# Antibody edits against a Hymenobacteraceae pyridoxamine 5'-phosphate oxidase family protein

Target: MLGELNQTQIDYVLRSQAVGRLGCCAGGQVYIVPITYVYEDPYIYGHTKEGLKVNMMRKNPHVCFEVDIIQNLANWQSVILQGEYEELSGQENQQALEIIKSRITPLLSSEFILPAASPDIHHSITASRLVRVSYRILINHKTGRYEKR

Starting antibody Fv, with heavy (HC) and light (LC) chains each numbered sequentially: VH: EVQLQESGPSLVKPSQTLSLTCSVTGDSIYIYRLSWIRKFPGNKLEYMGYILYKDHTYYHPSLKSRISITRDTSKNQHYLQLSSVTTEDTATYYCANRRLEYWGEGTLVTVSA VL: DIVLTQSPATLSVTPGDSVSLSCRASQSVGHRLHWYQQKSHESPRLLIKYADILASGIPSRFSGSGSGTDFTLSINSVETEDFGMYFCQQRYKPPYTFGGGTKLEIK

Folding the sequences together gives this model.
Amino acid sequence: MLGELNQTQIDYVLRSQAVGRLGCCAGGQVYIVPITYVYEDPYIYGHTKEGLKVNMMRKNPHVCFEVDIIQNLANWQSVILQGEYEELSGQENQQALEIIKSRITPLLSSEFILPAASPDIHHSITASRLVRVSYRILINHKTGRYEKR
Amino acid sequence: EVQLQESGPSLVKPSQTLSLTCSVTGDSIYIYRLSWIRKFPGNKLEYMGYILYKDHTYYHPSLKSRISITRDTSKNQHYLQLSSVTTEDTATYYCANRRLEYWGEGTLVTVSA
Amino acid sequence: DIVLTQSPATLSVTPGDSVSLSCRASQSVGHRLHWYQQKSHESPRLLIKYADILASGIPSRFSGSGSGTDFTLSINSVETEDFGMYFCQQRYKPPYTFGGGTKLEIK
């Protein structure tokens, strides 16, 4: 059976996942990358280093975001969002970091570290001395589809 | 396209509350993230504050005790209130989106006895 | 508060000249510095975002450069429509502050 997800089902897909695909477009170039995210309606929150996607979203803040749950080719749910990129600073940046930290840590209990117990993960975090950006996407439209057999 | 338009009284007496309205036409997504900016005599600009989707606000620290930014999404309007005004609040007031890409025409407000 | 100091305060030029306007921040703002133009009796217009990204609809004779504390707005071959006030703004740390402006005027 193919169908459309209702808002409650869309919210469950968004809250249950930690990685989605962010699409951005500037100057005719399209770029899609996986991002670690937190959904807190009406926002998708993320934290990243400066680079191509940040530069593209600074040029054109209109973005697309997709997240899914795929068990097999006949059983899946997919959510697509349209929204607008917002770069955070000051107190909003601190609030976003706390939201991300509080939500991602429980989901990644063995993977995400704040103490210095795992050199690889801790080294990645300390290497974030590169310029990093907290951002959010204001969601203006949500749609979802599914197949179930 | 979006169009922003400020409205309100052009003259306010000291100690009163300055109240302005920003009307949004066109793309209604901009009703969710508007800012207020003012320009003083002498070309000094001040970013007064903004309101976000869930009514979360930011206010300039020097204005925090006197400023209120609110909205009515059913009317596509944002509101600025600045209480206890003095002649130092005489300025041209603008509404704009949060990224300051789209500005209203501005409205001059004079605070005078 | 982050103070933005613009120089010169006034710049008098002939159409066709190329000019550079300076904005200096009291502390690093990374790339989160923006430039606006305001002509008489008009609202400000965004020219440059994030130090060096040309805003939509802005002629290519405008460009921006710099990062950290020192920023430059350049106008290659000034046109008569370019005269007016130019402001820089940082959106790195609240309160989001503007520079005092540079007036570009006809010589």

All structures and binding effects here are model predictions, and experiments might show otherwise.

## HC Y30→T

The candidate with HC Y30→T, in CDR-H1, was a better predicted binder than the starting design and became the template for further edits. Tyrosine had only grazed target E84, and the smaller threonine made no lasting contact, so the contacts left the gain unexplained.

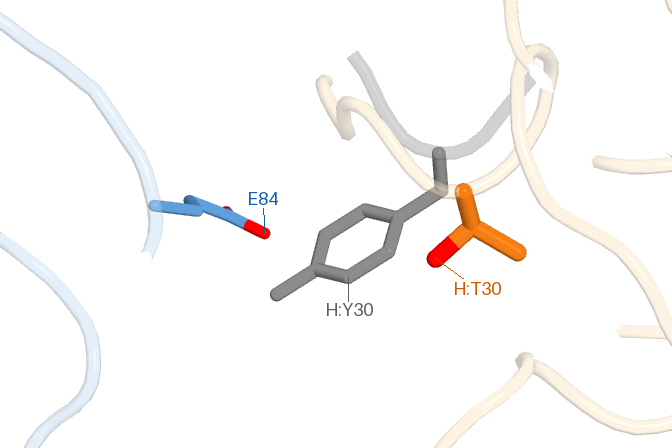
HC Y30→T beside target E84, with the old side chain gray, the new one orange and target residues blue. Dashes in these pictures mark polar contacts in a single prediction; the text follows the consensus of the predictions, so the two can differ.

## LC Y96→E

Predicted binding was essentially unchanged by LC Y96→E in CDR-L3. The tyrosine's hydrogen bond to target S89 gave way to a glancing contact, while LC P94 came to rest against S89, perhaps compensating. The template kept tyrosine.

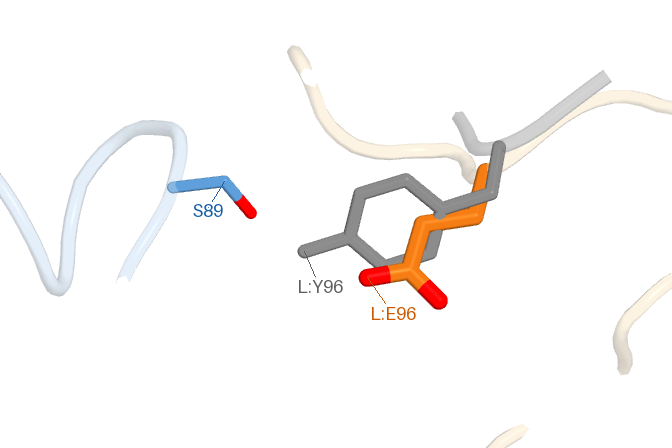
LC Y96→E near target S89.

## LC Y96→I

LC Y96→I made a poorer predicted binder and was dropped. Isoleucine cannot form tyrosine's hydrogen bond to target S89, but glutamate had lost that bond harmlessly. With no reliable pose for this candidate, the cause remained uncertain.

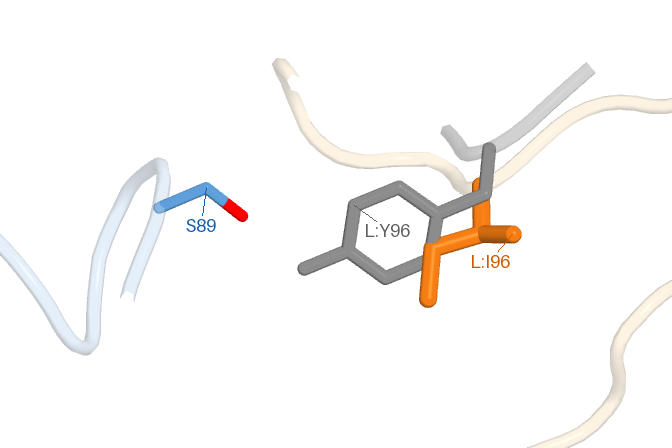
LC Y96→I near target S89.

## HC L52→D

The modelled interaction got stronger with HC L52→D in CDR-H2. Leucine had merely brushed target Y43, E92 and R136, whereas aspartate hydrogen-bonded to Y43 and formed a salt bridge with R136. That pairing apparently outweighed the nearby negative charges of target E86 and E92. The edit entered the template, with HC R33 now lying close to the similarly charged R136.

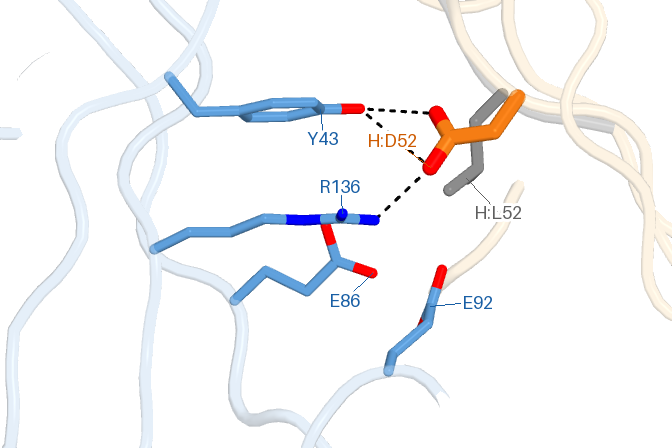
HC L52→D among target Y43, E86, E92 and R136.

## HC K54→R

HC K54→R, in CDR-H2, left predicted binding about the same. Arginine preserved lysine's hydrogen bond to the backbone of target D41 and added a salt bridge to its side chain. Exposed ion pairs often yield little because water competes for both partners, which may have applied here. Lysine stayed.

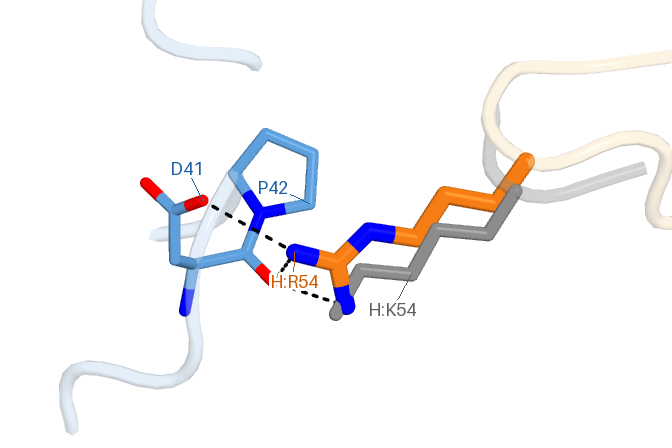
HC K54→R beside target D41 and P42.

## HC I29→F + HC R98→S + LC Y50→F + LC I53→V

Together, HC I29→F + HC R98→S + LC Y50→F + LC I53→V were predicted to destabilize the complex greatly, and none was kept. In the template, HC I29 lay against target E84 and N140, and HC R98 formed salt bridges with E86 and E92. In CDR-L2, LC Y50 rested on target R58 and E87, and LC I53 on R58 and K59. Losing arginine's charge was a plausible cost, but the candidate could not be placed reliably and no single edit could be blamed.

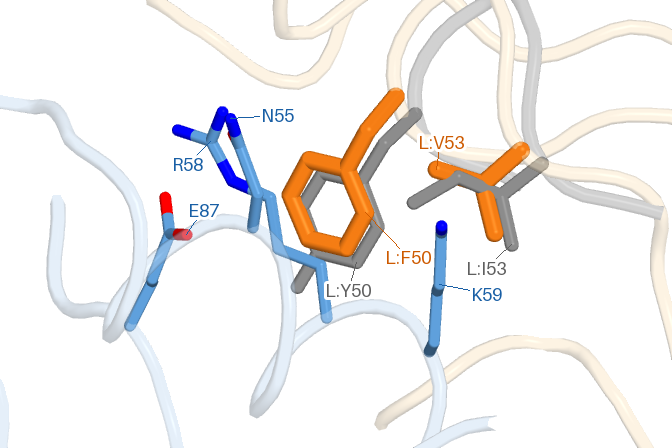
LC Y50→F and LC I53→V near target N55, R58, K59 and E87.

## LC Y50→H

With LC Y50→H alone, the modelled interface held roughly steady. The smaller ring still lay against target R58 but no longer against E87, suggesting that the latter contact was dispensable. The template was left as it was.

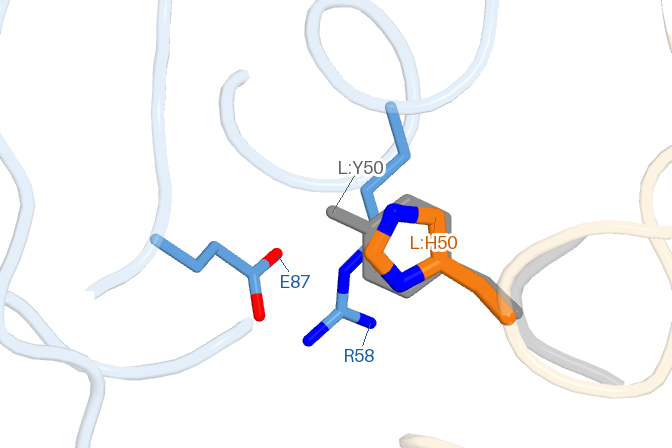
LC Y50→H beside target R58 and E87.

## HC R33→Q

Predicted binding was improved by HC R33→Q in CDR-H1. Arginine had paired with target E86 and leaned on L138, but it also sat near the positive R136. Neutral glutamine hydrogen-bonded to target Y43 and E86, probably satisfying this mixed-charge patch without the repulsion. Nearby, the HC Y53 backbone gained a hydrogen bond to Y43, and HC K54 a salt bridge with target E40. This candidate became the template.

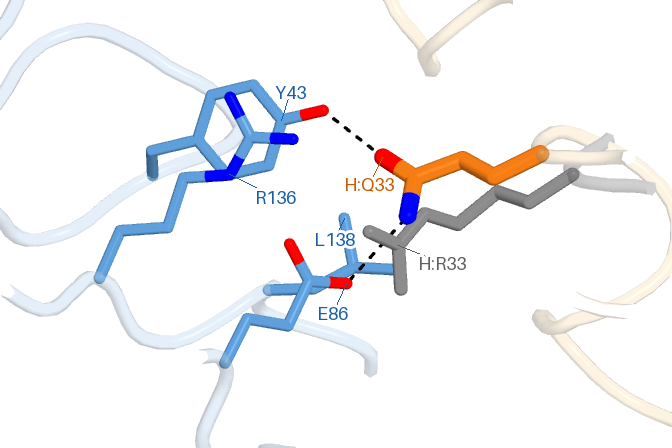
HC R33→Q among target Y43, E86, R136 and L138.

## HC D52→I

The modelled interface deteriorated with HC D52→I. Like the original leucine, isoleucine only skimmed target Y43, E92 and R136. The salt bridge to R136 disappeared, as did the bonds from HC Y53 to Y43 and from HC K54 to target E40. The results for both aliphatic residues suggested that this position benefited from a charged partner for R136, and aspartate remained.

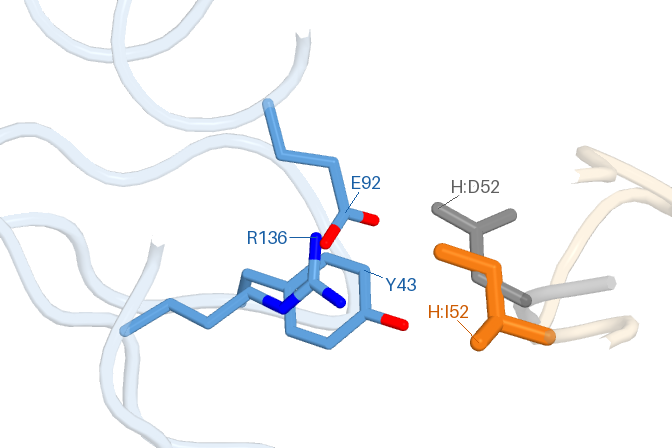
HC D52→I among target Y43, E92 and R136.

## LC K49→D

The framework edit LC K49→D was predicted to destabilize the complex and was discarded. Lysine had lain against target K59 and hydrogen-bonded to the backbone of R58 and K59. Aspartate might seem suited to these basic residues, yet it scarcely reached R58, probably because it is short and cannot donate to backbone carbonyls. HC R99 also exchanged its salt bridge with target E84 for a hydrogen bond to the R58 backbone.

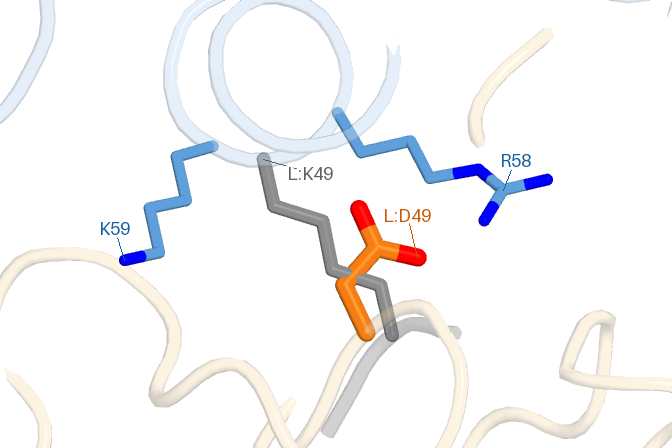
LC K49→D beside target R58 and K59.

## HC R99→S + LC R32→K + LC I53→V + LC Y96→F

A far poorer predicted binder resulted from HC R99→S + LC R32→K + LC I53→V + LC Y96→F, and the template stood. In CDR-H3, serine gave up arginine's salt bridge with target E84 and its packing on P61. LC F96, lacking a hydroxyl, lost the hydrogen bond to target S89. By contrast, LC K32 in CDR-L1 preserved the bonds to target E87 and the L88 backbone, and LC V53 still contacted R58 and K59. Removing HC R99 was a likely contributor, though its effect was not isolated.

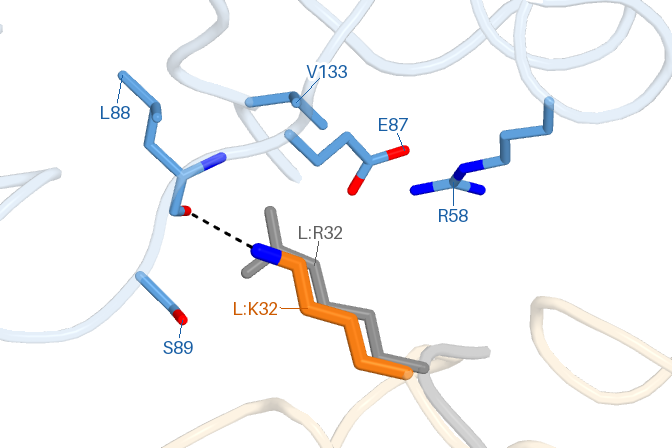
LC R32→K near target R58, E87, L88, S89 and V133.

## HC R98→H

HC R98→H, in CDR-H3, reduced predicted binding and was not adopted. Histidine still lay against target E86, but lost arginine's salt bridges with E86 and E92 and its hydrogen bond to the E87 backbone. A long cation seemed to suit this acidic spot better than a mostly neutral ring, despite the proximity of target R136.

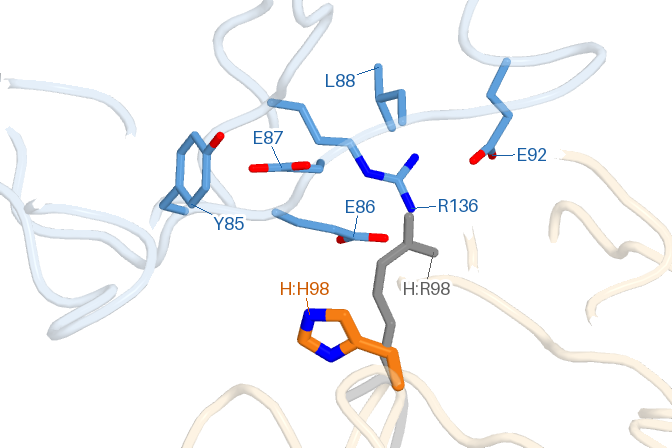
HC R98→H among target Y85, E86, E87, L88, E92 and R136.

## HC I29→V + HC K54→G + LC R32→G + LC Y96→K

The modelled interaction got much weaker with HC I29→V + HC K54→G + LC R32→G + LC Y96→K. HC V29 kept contact with target L138 but not N140. HC G54 lost the salt bridge to target E40 and packing on P42 and Y43, while LC G32 lost the bonds to E87 and the L88 backbone. LC K96 did not engage target S89. These scattered losses could not be weighed separately, and the whole set was dropped.

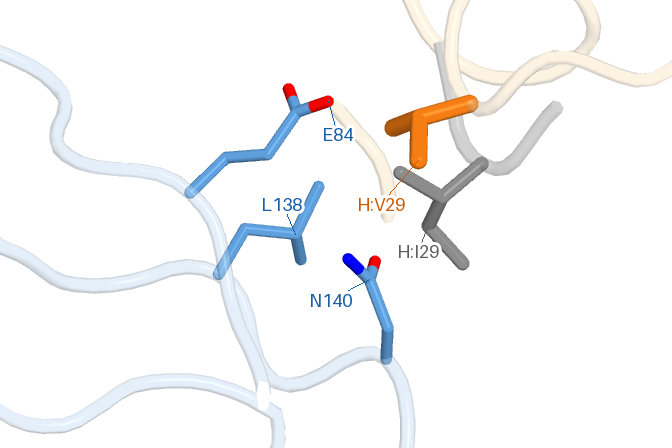
HC I29→V near target E84, L138 and N140.

## HC R98→Y

Compared with the template, the HC R98→Y candidate was a poorer predicted binder. Tyrosine retained the packing on target E86 and the hydrogen bond to the E87 backbone, and it hydrogen-bonded to E92, but it could not form salt bridges. As with histidine, the missing positive charge was the likely cost. Arginine was kept.

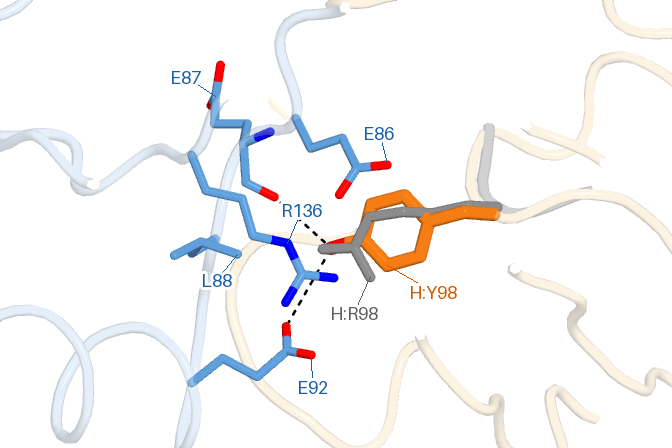
HC R98→Y among target E86, E87, L88, E92 and R136.

## LC I53→V

On its own, LC I53→V reduced predicted binding, so isoleucine stayed. The shorter valine contacted target K59 but no longer R58, and LC K49 lost its hydrogen bond to the K59 backbone. Isoleucine's extra carbon may have given a snugger fit against this helix, although valine had reached both residues in an earlier combination.

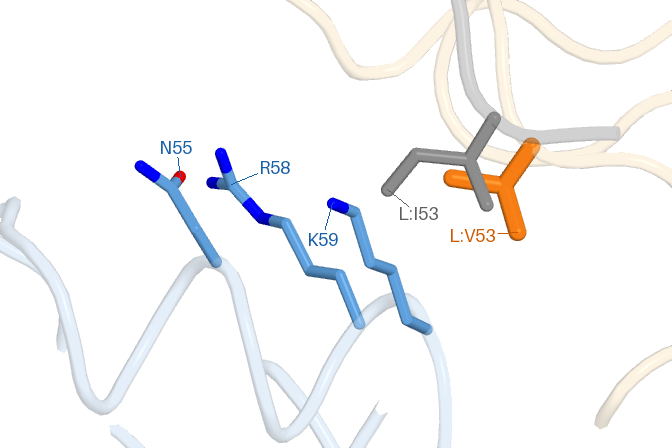
LC I53→V beside target N55, R58 and K59.

## HC I29→P + HC L34→V + HC Y53→L + LC P94→E

The modelled interface improved with HC I29→P + HC L34→V + HC Y53→L + LC P94→E, and all were carried forward. HC P29 preserved the packing on target L138 and N140. HC L53 kept that on P42 and L138, along with the backbone hydrogen bond to Y43. HC position 34 made no lasting target contact before or after. In CDR-L3, LC E94 kept proline's contact with target G90 and extended to Q91, hydrogen-bonding to its backbone.

Elsewhere, new hydrogen bonds joined HC S28 to target E84, HC Q33 to R136, and the LC R91 backbone to S89, while HC R98 lost its salt bridge with E86. The gain could not be credited to any one edit.

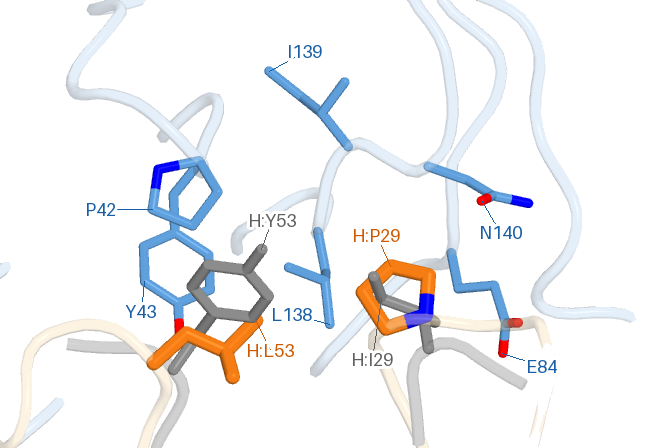
HC Y53→L and HC I29→P near target P42, Y43, E84, L138, I139 and N140.

## The resulting design

That candidate was the best overall and a far better predicted binder than the start, with a confidently modelled interface. It carried HC I29→P + Y30→T + R33→Q + L34→V + L52→D + Y53→L, together with LC P94→E.

Sequence: VH: EVQLQESGPSLVKPSQTLSLTCSVTGDSPTIYQVSWIRKFPGNKLEYMGYIDLKDHTYYHPSLKSRISITRDTSKNQHYLQLSSVTTEDTATYYCANRRLEYWGEGTLVTVSA VL: DIVLTQSPATLSVTPGDSVSLSCRASQSVGHRLHWYQQKSHESPRLLIKYADILASGIPSRFSGSGSGTDFTLSINSVETEDFGMYFCQQRYKEPYTFGGGTKLEIK

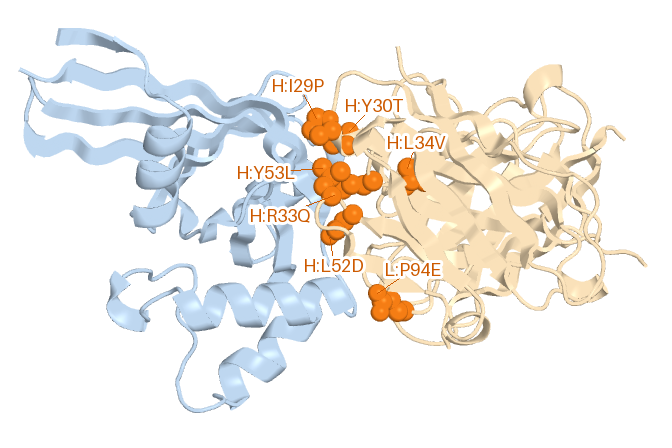
The final complex, with the target pale blue, the binder pale orange and side chains that differ from the start as orange spheres.

## What the target wanted from a binder

The predictions favored charges matched to their immediate surroundings: aspartate at HC 52 for target R136, neutral glutamine at HC 33 among Y43, E86 and R136, and arginine at HC 98 beside E86 and E92. HC R99 and LC R32 paired with target E84 and E87, respectively, though neither was tested alone. Against the target helix bearing R58 and K59, the models favored a long hydrogen-bond donor at LC 49 and isoleucine at LC 53, and accepted tyrosine or histidine at LC 50. Nonpolar residues at HC 29 and 53 covered target L138, and threonine was preferred to tyrosine at HC 30.

The predictions argued against aliphatic residues at HC 52, arginine at HC 33, neutral rings at HC 98, aspartate at LC 49, valine at LC 53 and isoleucine at LC 96.